User: How can a nanobody grip a site that mixes exposed hydrocarbon, bare backbone and charged side chains? The target is a TumE family toxin-antitoxin protein from Bacillaceae.

Target sequence: MIQNATNFTVIQLEFGDVILDIRDGDGSGRTSTGLTQRKLIKLIDGSYIRIREHLSKSSEIDLYFYDWFGPDGKELLKFHSENHDEDKRYQTKTEPFHIHIPEELRLSSMTRLPNYNHRDLYGILEFVRLHLTLIQIYR

Starting nanobody: QVQLQESGGGLVQAGGSLRLSCAASGNLSSDPNSGWYRQAPGKEREFVAGISPRRPNYADSVKGRFTISRDNAKNTVYLQMNSLKPEDTAVYYCAARDKPKYETYWGQGTQVTVSS

Modelled complex:
């Protein structure tokens, strides 16, 4: 599947109900370059998403990391597309797309889940928006 | 077919005010996310302000000076721009996101020029 580099102008409009700000840089001290997009999306509940997209020369996504953290900086979910072709133990049914589970769930050896439906940033943000909406309803 | 039409742009002195309007026509779904973007010469289009049914949202550079609002009866979104600075000079575009149709519509733009 070919995915173009994310259009953050459209992201801001589409998800303006839950996004406080989108800034260049992923908090590592590095900002975007010509072939790597690095963004930080701040959300209304104080949580945030660190974004890294490695791009081809035609501005298509070769590899991405979308990491969602709570307001306290604890990992919530990570949505990655990195390849594990050489080790089938780490492959999922949706390779290369997978979801990382927080370390707090270490009572299981499973650290990765298949990613059937949240493979681009729009789909991931729809999921995040649903989560934020449910929290507001049940407060 | 959805069409967006901006109005209210023009020339104003620094410290002055303008109100931009964006009237929507056509088959736009209820309660869209709407917004204003701007583009200065030689620069990329940047977010200015957005409004959803839940809340307004503003770029840091305009927060406290600009106010976005909506009149659902007129199907119109407004941008009240106060304390204008020369740095606010740009073509201002309105946008509307029709979420059920997964479509984004843009206006043609209105020029705002702030003289010192």
């Amino acid at each position: 599947m070919i995915q173009n580099a994310t259009n953050f102008t459209v992201i801001q409009l589409e998800f303006g109900d839950v996004i406080l700000d989108i800034r260049d840089g992923d908090g590592s001290g590095r900002t975007s370059t010509g072939l790597t997009q690095r963004k930080l999306i701040k959300l209304i509940d104080g949580s945030y998403i660190r974004i890294r997209e490695h791009l081809s020369k035609s501005s298509e996504i070769d590899l991405y990391f979308y990491d969602w953290f709570g307001p306290d900086g604890k990992e919530l979910l990570k949505f990655h597309s990195e390849n594990h072709d050489e080790d089938k133990r780490y492959q999922t049914k949706t390779e290369p797309f997978h979801i990382h589970i927080p370390e707090e769930l270490r009572l299981s050896s499973m650290t990765r889940l298949p990613n059937y439906n949240h493979r681009d940033l729009y789909g991931i943000l729809e999921f995040v928006r649903l989560h934020l909406t449910l929290i507001q309803i049940y407060r | 077919q959805v069409q967006l039409q901006e109005s209210g742009g023009g020339l104003v002195q620094a410290g002055g005010s303008l109100r931009l309007s964006c009237a929507a026509s056509g088959n736009l779904s209820s309660d869209p996310n709407s917004g204003w973007y701007r583009q200065a010469p030689g620069k990329e289009r940047e977010f200015v302000a957005g409004i959803s049914p839940r809340r307004p949202n503003y770029a840091d550079s305009v927060k406290g000076r600009f106010t976005i609002s909506r009149d659902n009866a007129k199907n119109t979104v407004y941008l009240q721009m106060n304390s204008l600075k020369p740095e606010d000079t740009a073509v201002y575009y309105c946008a509307a996101r029709d979420k059920p149709k997964y479509e984004t519509y843009w206006g043609q733009g209105t020029q705002v020029t702030v003289s010192s």

Advisor: It has to cover the hydrocarbon while giving buried polar groups partners to replace water. All structures and binding outcomes here are computed predictions, not measurements. Numbering runs sequentially along each chain, without an antibody scheme.

The target presents a helix bearing Thr9, Val10, Gln12, Leu13 and Glu14, a loop with Gly16, Asp17 and Ile19, and another helix with Tyr122, Glu126, Arg129 and Thr133. The nanobody's CDR1, CDR3 and framework meet the first helix, while CDR2 meets the loop. Each variant is compared with the reference, the best design so far.

User: What does G35I do? The binder's Gly35, in CDR1, only grazes the target's Leu13.

Advisor: It is expected to hurt badly, and no reliable complex emerges. Glycine probably leaves room for Leu13 that a branched isoleucine would take away.

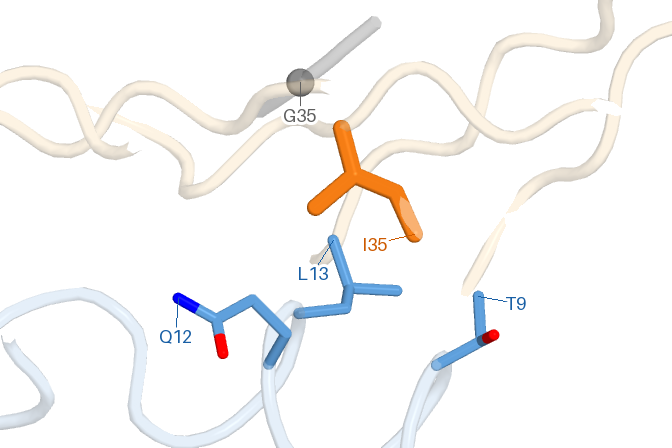
G35I near the target's Thr9, Gln12 and Leu13, with the old side chain gray, the new one orange and target residues blue. Only one of the repeated predictions is pictured each time, with dashes for its possible hydrogen bonds; only those that persist from model to model count as bonds in the text.

User: And N33F? Asn33, also in CDR1, lies against the target's Leu13 and hydrogen-bonds to the backbone of Leu13 and Glu14.

Advisor: Predicted binding is far weaker, with no dependable placement of the nanobody. Phenylalanine cannot make those hydrogen bonds, and its ring may be too large for the space.

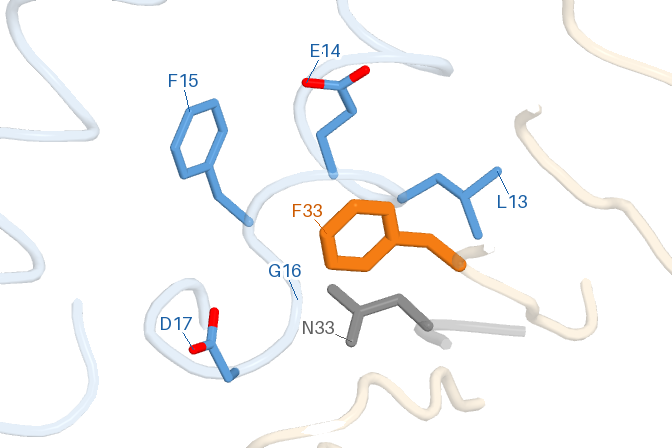
N33F beside the target's Leu13 through Asp17.

User: What about N33R/N57I/T104F? Besides Asn33, this replaces CDR2's Asn57, bonded to the target's Ile19 backbone, and CDR3's Thr104, which skims Val10 and Leu13.

Advisor: The combination is expected to hurt greatly, and the binding position becomes uncertain. Crowding and lost backbone bonds are plausible causes, but no single mutation can be blamed.

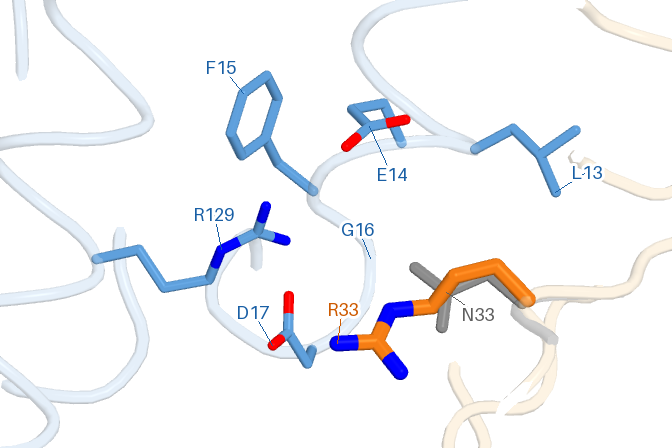
N33R near the target's Leu13 through Asp17 and Arg129, with the variant laid onto the earlier design's pose.

User: How does Y102R fare? Tyr102 in CDR3 makes only glancing contact with the target's Glu126.

Advisor: Predicted binding is stronger, so this becomes the reference. Arg102 forms a salt bridge with Glu126. A long, positive side chain probably suits this acidic spot better than a neutral ring.

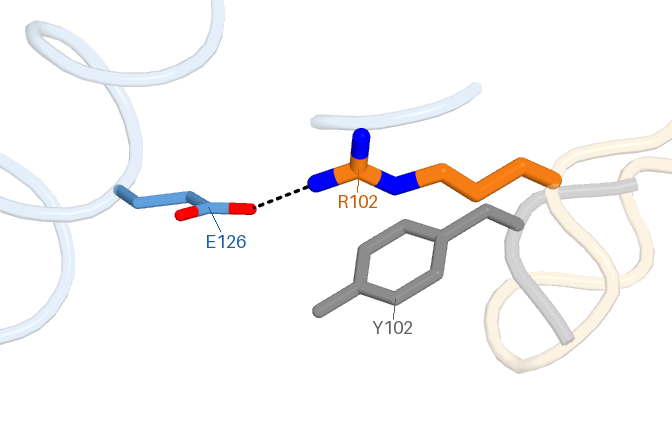
Y102R beside the target's Glu126.

User: Take R55A. In the reference, CDR2's Arg55 rests against the target's Asp17.

Advisor: That is expected to hurt. Ala55 keeps no consistent contact with the target, likely because a methyl group offers the acidic loop neither reach nor positive charge.

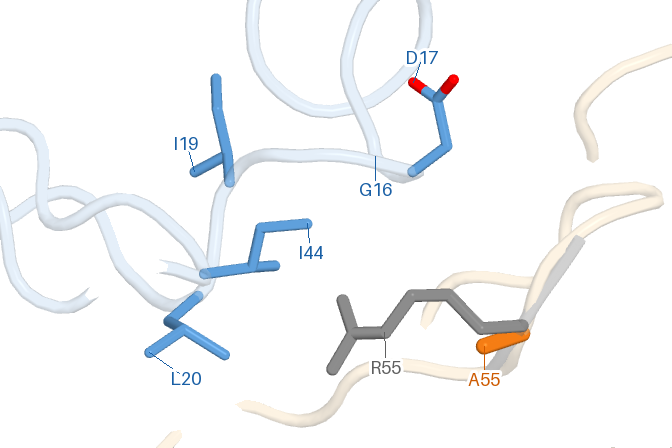
R55A near the target's Gly16, Asp17, Ile19 and Ile44.

User: What happens with K99Y? CDR3's Lys99 touches the target's Glu14 but also sits near the similarly charged Arg129.

Advisor: Predicted binding is weaker. Tyr99 still touches Glu14 and CDR2 gains contacts with the target loop, but the binder's Arg102 loses its bridge to Glu126. Lysine's attraction to nearby acids may outweigh its repulsion from Arg129.

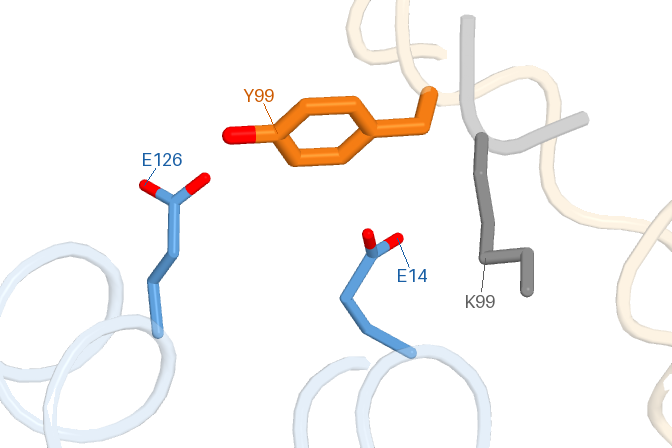
K99Y near the target's Glu14 and Glu126.

User: Consider R55L/R97Y/R102Y. Arg55 contacts the target's Asp17, CDR3's Arg97 touches Leu13 and pairs with Glu14, and Arg102 pairs with Glu126.

Advisor: Together they are expected to hurt, and the nanobody shifts position. Leu55 hardly reaches Asp17, Tyr97 lies against Val10 and Leu13, and Tyr102 has no lasting partner. The binder's Lys99 now pairs with Glu14, but Asn33 and Tyr37 each lose a backbone bond. Removing so much positive charge may be costly, though the individual effects cannot be separated.

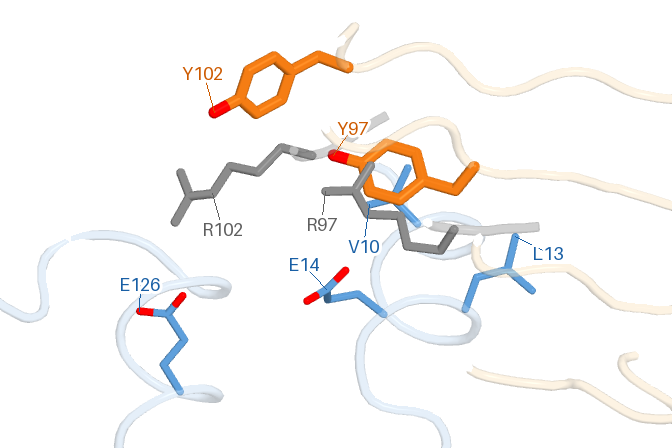
R97Y and R102Y with the target's Val10, Leu13, Glu14 and Glu126.

User: And N33S/G35A/T104V? Asn33 holds the target's backbone at Leu13 and Glu14, while Gly35 and Thr104 sit lightly against that helix.

Advisor: Predicted binding is about the same, so the reference stays. Ser33 keeps the bond to Leu13, Ala35 still only brushes that residue, and Val104 settles against Thr9, Val10 and Leu13. Elsewhere, the binder's Arg102 gains a bridge to Asp120, while Tyr37 and Asp60 lose polar contacts. Small residues seem tolerable at 33 and 35, although gains and losses may be cancelling.

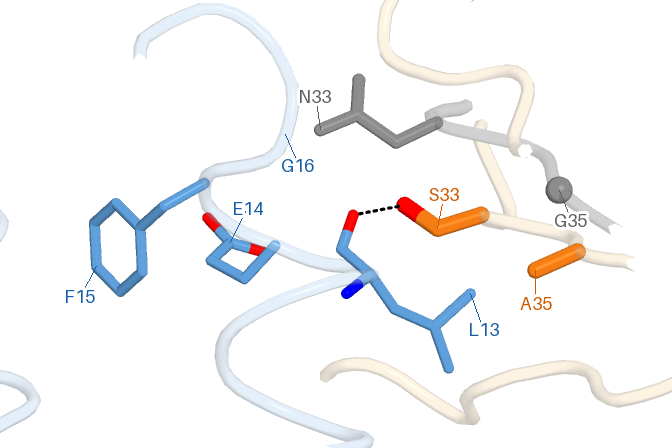
N33S and G35A beside the target's Leu13 through Gly16.

User: What of R55P/N57T/R102I? The old residues meet the target's Asp17, Ile19 backbone and Glu126, respectively.

Advisor: Predicted binding is much weaker, and no trustworthy arrangement is found. Polar contacts are at stake in separate regions, and proline may distort CDR2, but their shares are unknown.

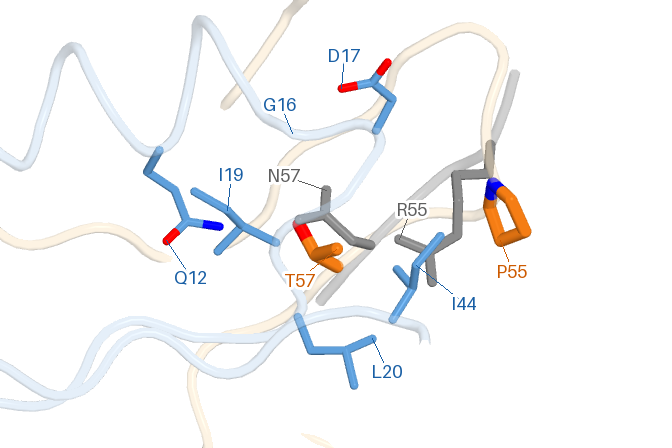
N57T and R55P near the target's Gly16, Asp17 and Ile19.

User: Does A96F matter? Ala96, at the base of CDR3, is only just in contact with the target's Leu13.

Advisor: It is expected to make little difference, and is not kept. Phe96 also only skims Leu13, though the neighbouring Arg97 gains contact with Val10. The ring probably points away from the interface.

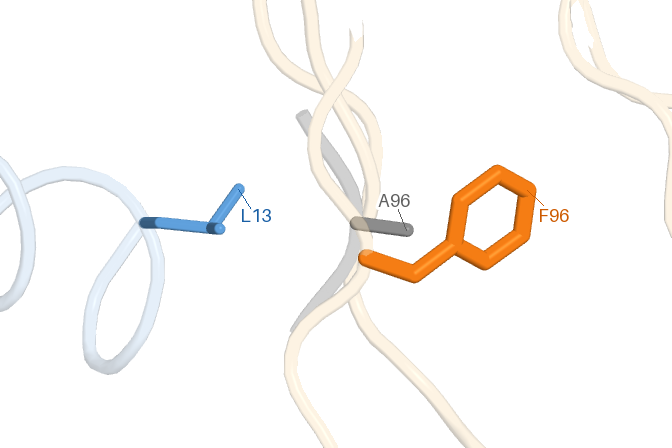
A96F near the target's Leu13.

User: How about N57S, which alters the residue bonded to the target's Ile19 backbone?

Advisor: Predicted binding is essentially unchanged, and the reference stands. Ser57 merely brushes Gly16 and Ile19, and the binder's Arg102 loses its Glu126 bridge. Apparently neither the backbone bond nor that particular bridge is indispensable.

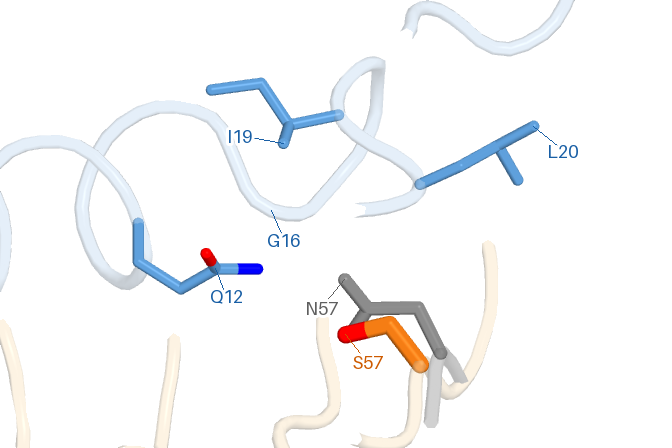
N57S near the target's Gln12, Gly16 and Ile19.

User: What does S34T/R55G/K99H give? CDR1's Ser34 grazes the target's Leu13, Arg55 meets Asp17, and Lys99 meets Glu14 near Arg129.

Advisor: It is expected to hurt severely, leaving no convincing complex. Replacing Arg55 or Lys99 alone was already unfavourable in the predictions, so those losses may add up. Thr34's part is unknown.

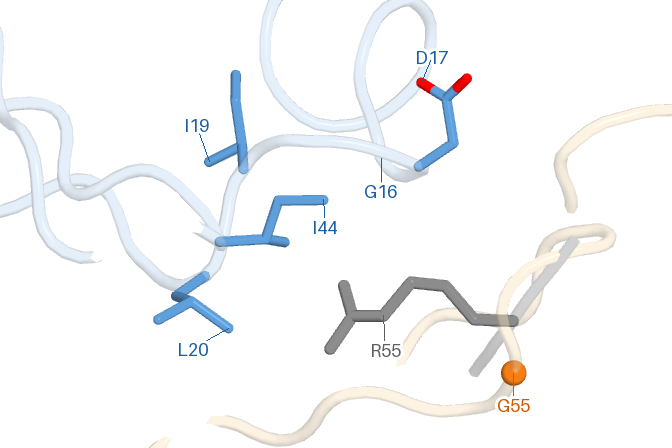
R55G near the target's Gly16, Asp17 and Ile19.

User: And R54P/A95V/A96I? CDR2's Arg54 forms a salt bridge with the target's Asp17 and a hydrogen bond to Thr133, while both CDR3 alanines lightly touch Leu13.

Advisor: Predicted binding is weaker. Pro54 scarcely meets Asp17, Val95 lies against Leu13, and Ile96 has no steady partner. The binder's Ser52 gains a backbone bond, but Asn33 loses one and Arg102 loses its bridge. Giving up Arg54's polar links is a plausible cause, though it is not tested alone.

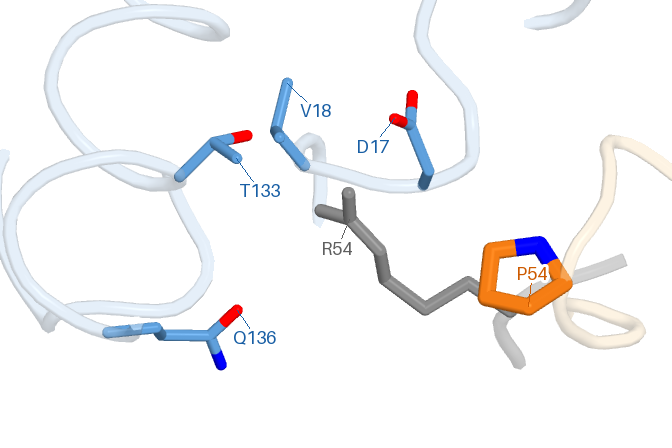
R54P near the target's Asp17, Thr133 and Gln136.

User: What about G35D, at the glycine next to the target's Leu13?

Advisor: A large loss in binding is predicted, with no settled docking position. Aspartate would probably bury a charge against hydrocarbon. Since isoleucine also fares badly and alanine is tolerated in combination, limited space is the likely common cause.

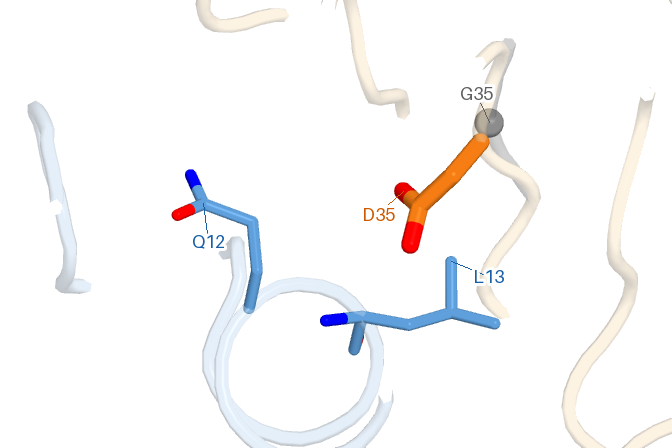
G35D near the target's Gln12 and Leu13, with the variant laid onto the earlier design's pose.

User: How does S52Q fare? CDR2's Ser52 is in faint contact with the target's Asp17.

Advisor: It is expected to hurt. Gln52 reaches Gly16, but the binder's Arg54 and Arg55 no longer rest against Asp17. The longer side chain may prop the loops apart.

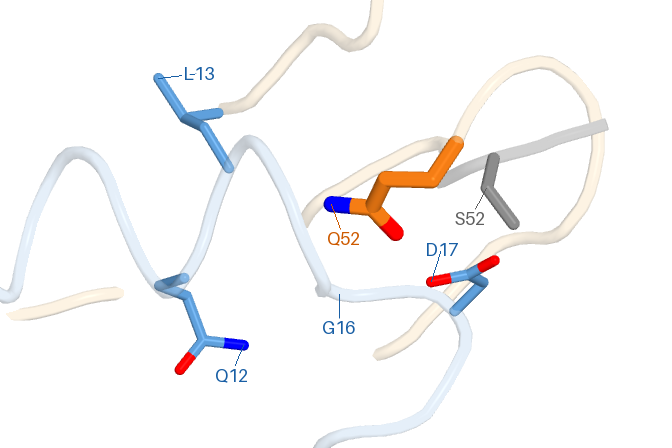
S52Q near the target's Leu13, Gly16 and Asp17.

User: And S52T, at that same serine by the target's Asp17?

Advisor: This is expected to help, and it becomes the reference, keeping Arg102. Thr52 fits against Gly16 and Asp17. The binder's Arg54 gains a hydrogen bond to Gln136, while Asp60 loses its bridge to Arg23. An added methyl probably fills a small gap without glutamine's length.

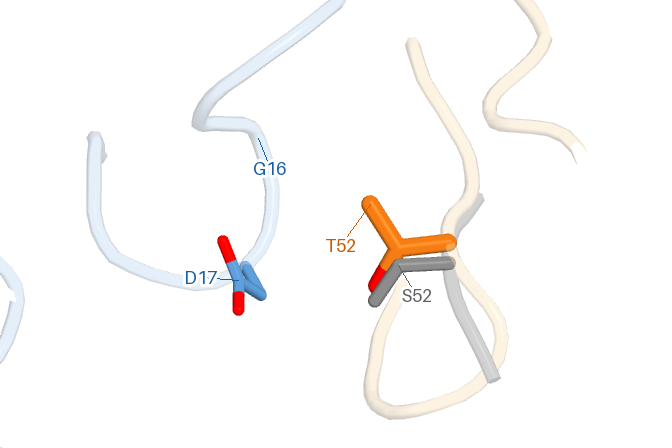
S52T beside the target's Gly16 and Asp17.

User: What happens with S34M/R97N/T104L? Ser34 grazes the target's Leu13, Arg97 touches Val10 and Leu13 and pairs with Glu14, and Thr104 skims Val10 and Leu13.

Advisor: Predicted binding is stronger, and all three mutations are kept. Met34 still only brushes Leu13, Asn97 hydrogen-bonds to Glu14, and Leu104 covers Thr9, Val10 and Leu13. Leucine may bury that patch better while asparagine keeps Glu14 partnered. Still, valine reached the same residues in a variant with no net gain, and none of these mutations is isolated.

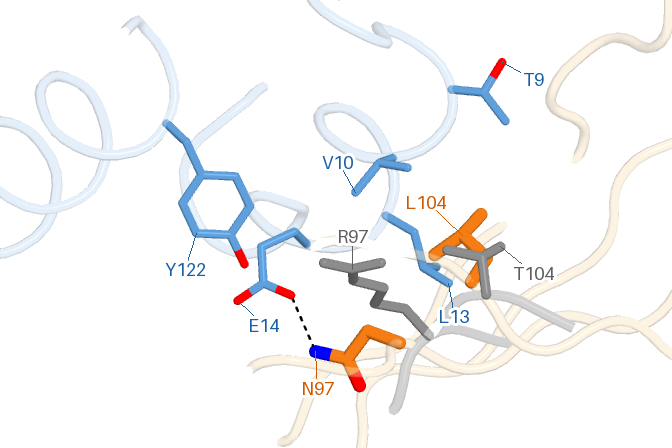
R97N and T104L with the target's Thr9, Val10, Leu13, Glu14 and Tyr122.

User: Which design is best overall?

Advisor: The one carrying S34M/S52T/R97N/Y102R/T104L. Its predicted binding is far stronger than the starting nanobody's, and its interface is modelled with confidence.

Final nanobody: QVQLQESGGGLVQAGGSLRLSCAASGNLSSDPNMGWYRQAPGKEREFVAGITPRRPNYADSVKGRFTISRDNAKNTVYLQMNSLKPEDTAVYYCAANDKPKRELYWGQGTQVTVSS

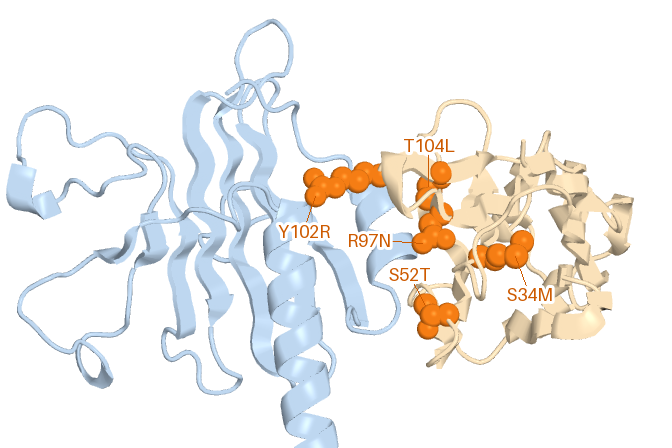
The final complex, with the target pale blue, the binder pale orange and side chains that differ from the start as orange spheres.

User: What does this target want from a binder?

Advisor: Along the target's first helix, the predictions favor a close fit: a small hydrogen-bonding residue at binder position 33, and glycine or possibly alanine at 35. Framework Tyr37 and Trp106 meet Thr9, and Phe47 meets Gln12. Leu104 over the hydrophobic patch and Asn97 beside Glu14 are supported as part of a combination.

At the target's Asp17 loop, they favor compact threonine at binder position 52 and arginines at 54 and 55, while 57 accepts asparagine or serine. In CDR3 they favor lysine over tyrosine at 99, and arginine at 102, which in the final model pairs with the target's Asp120 and lies against Tyr122.

They disfavor bulk at binder positions 33 and 35, a buried acid at 35, a long side chain at 52, and stripping away several of the positive charges that face the target's acids.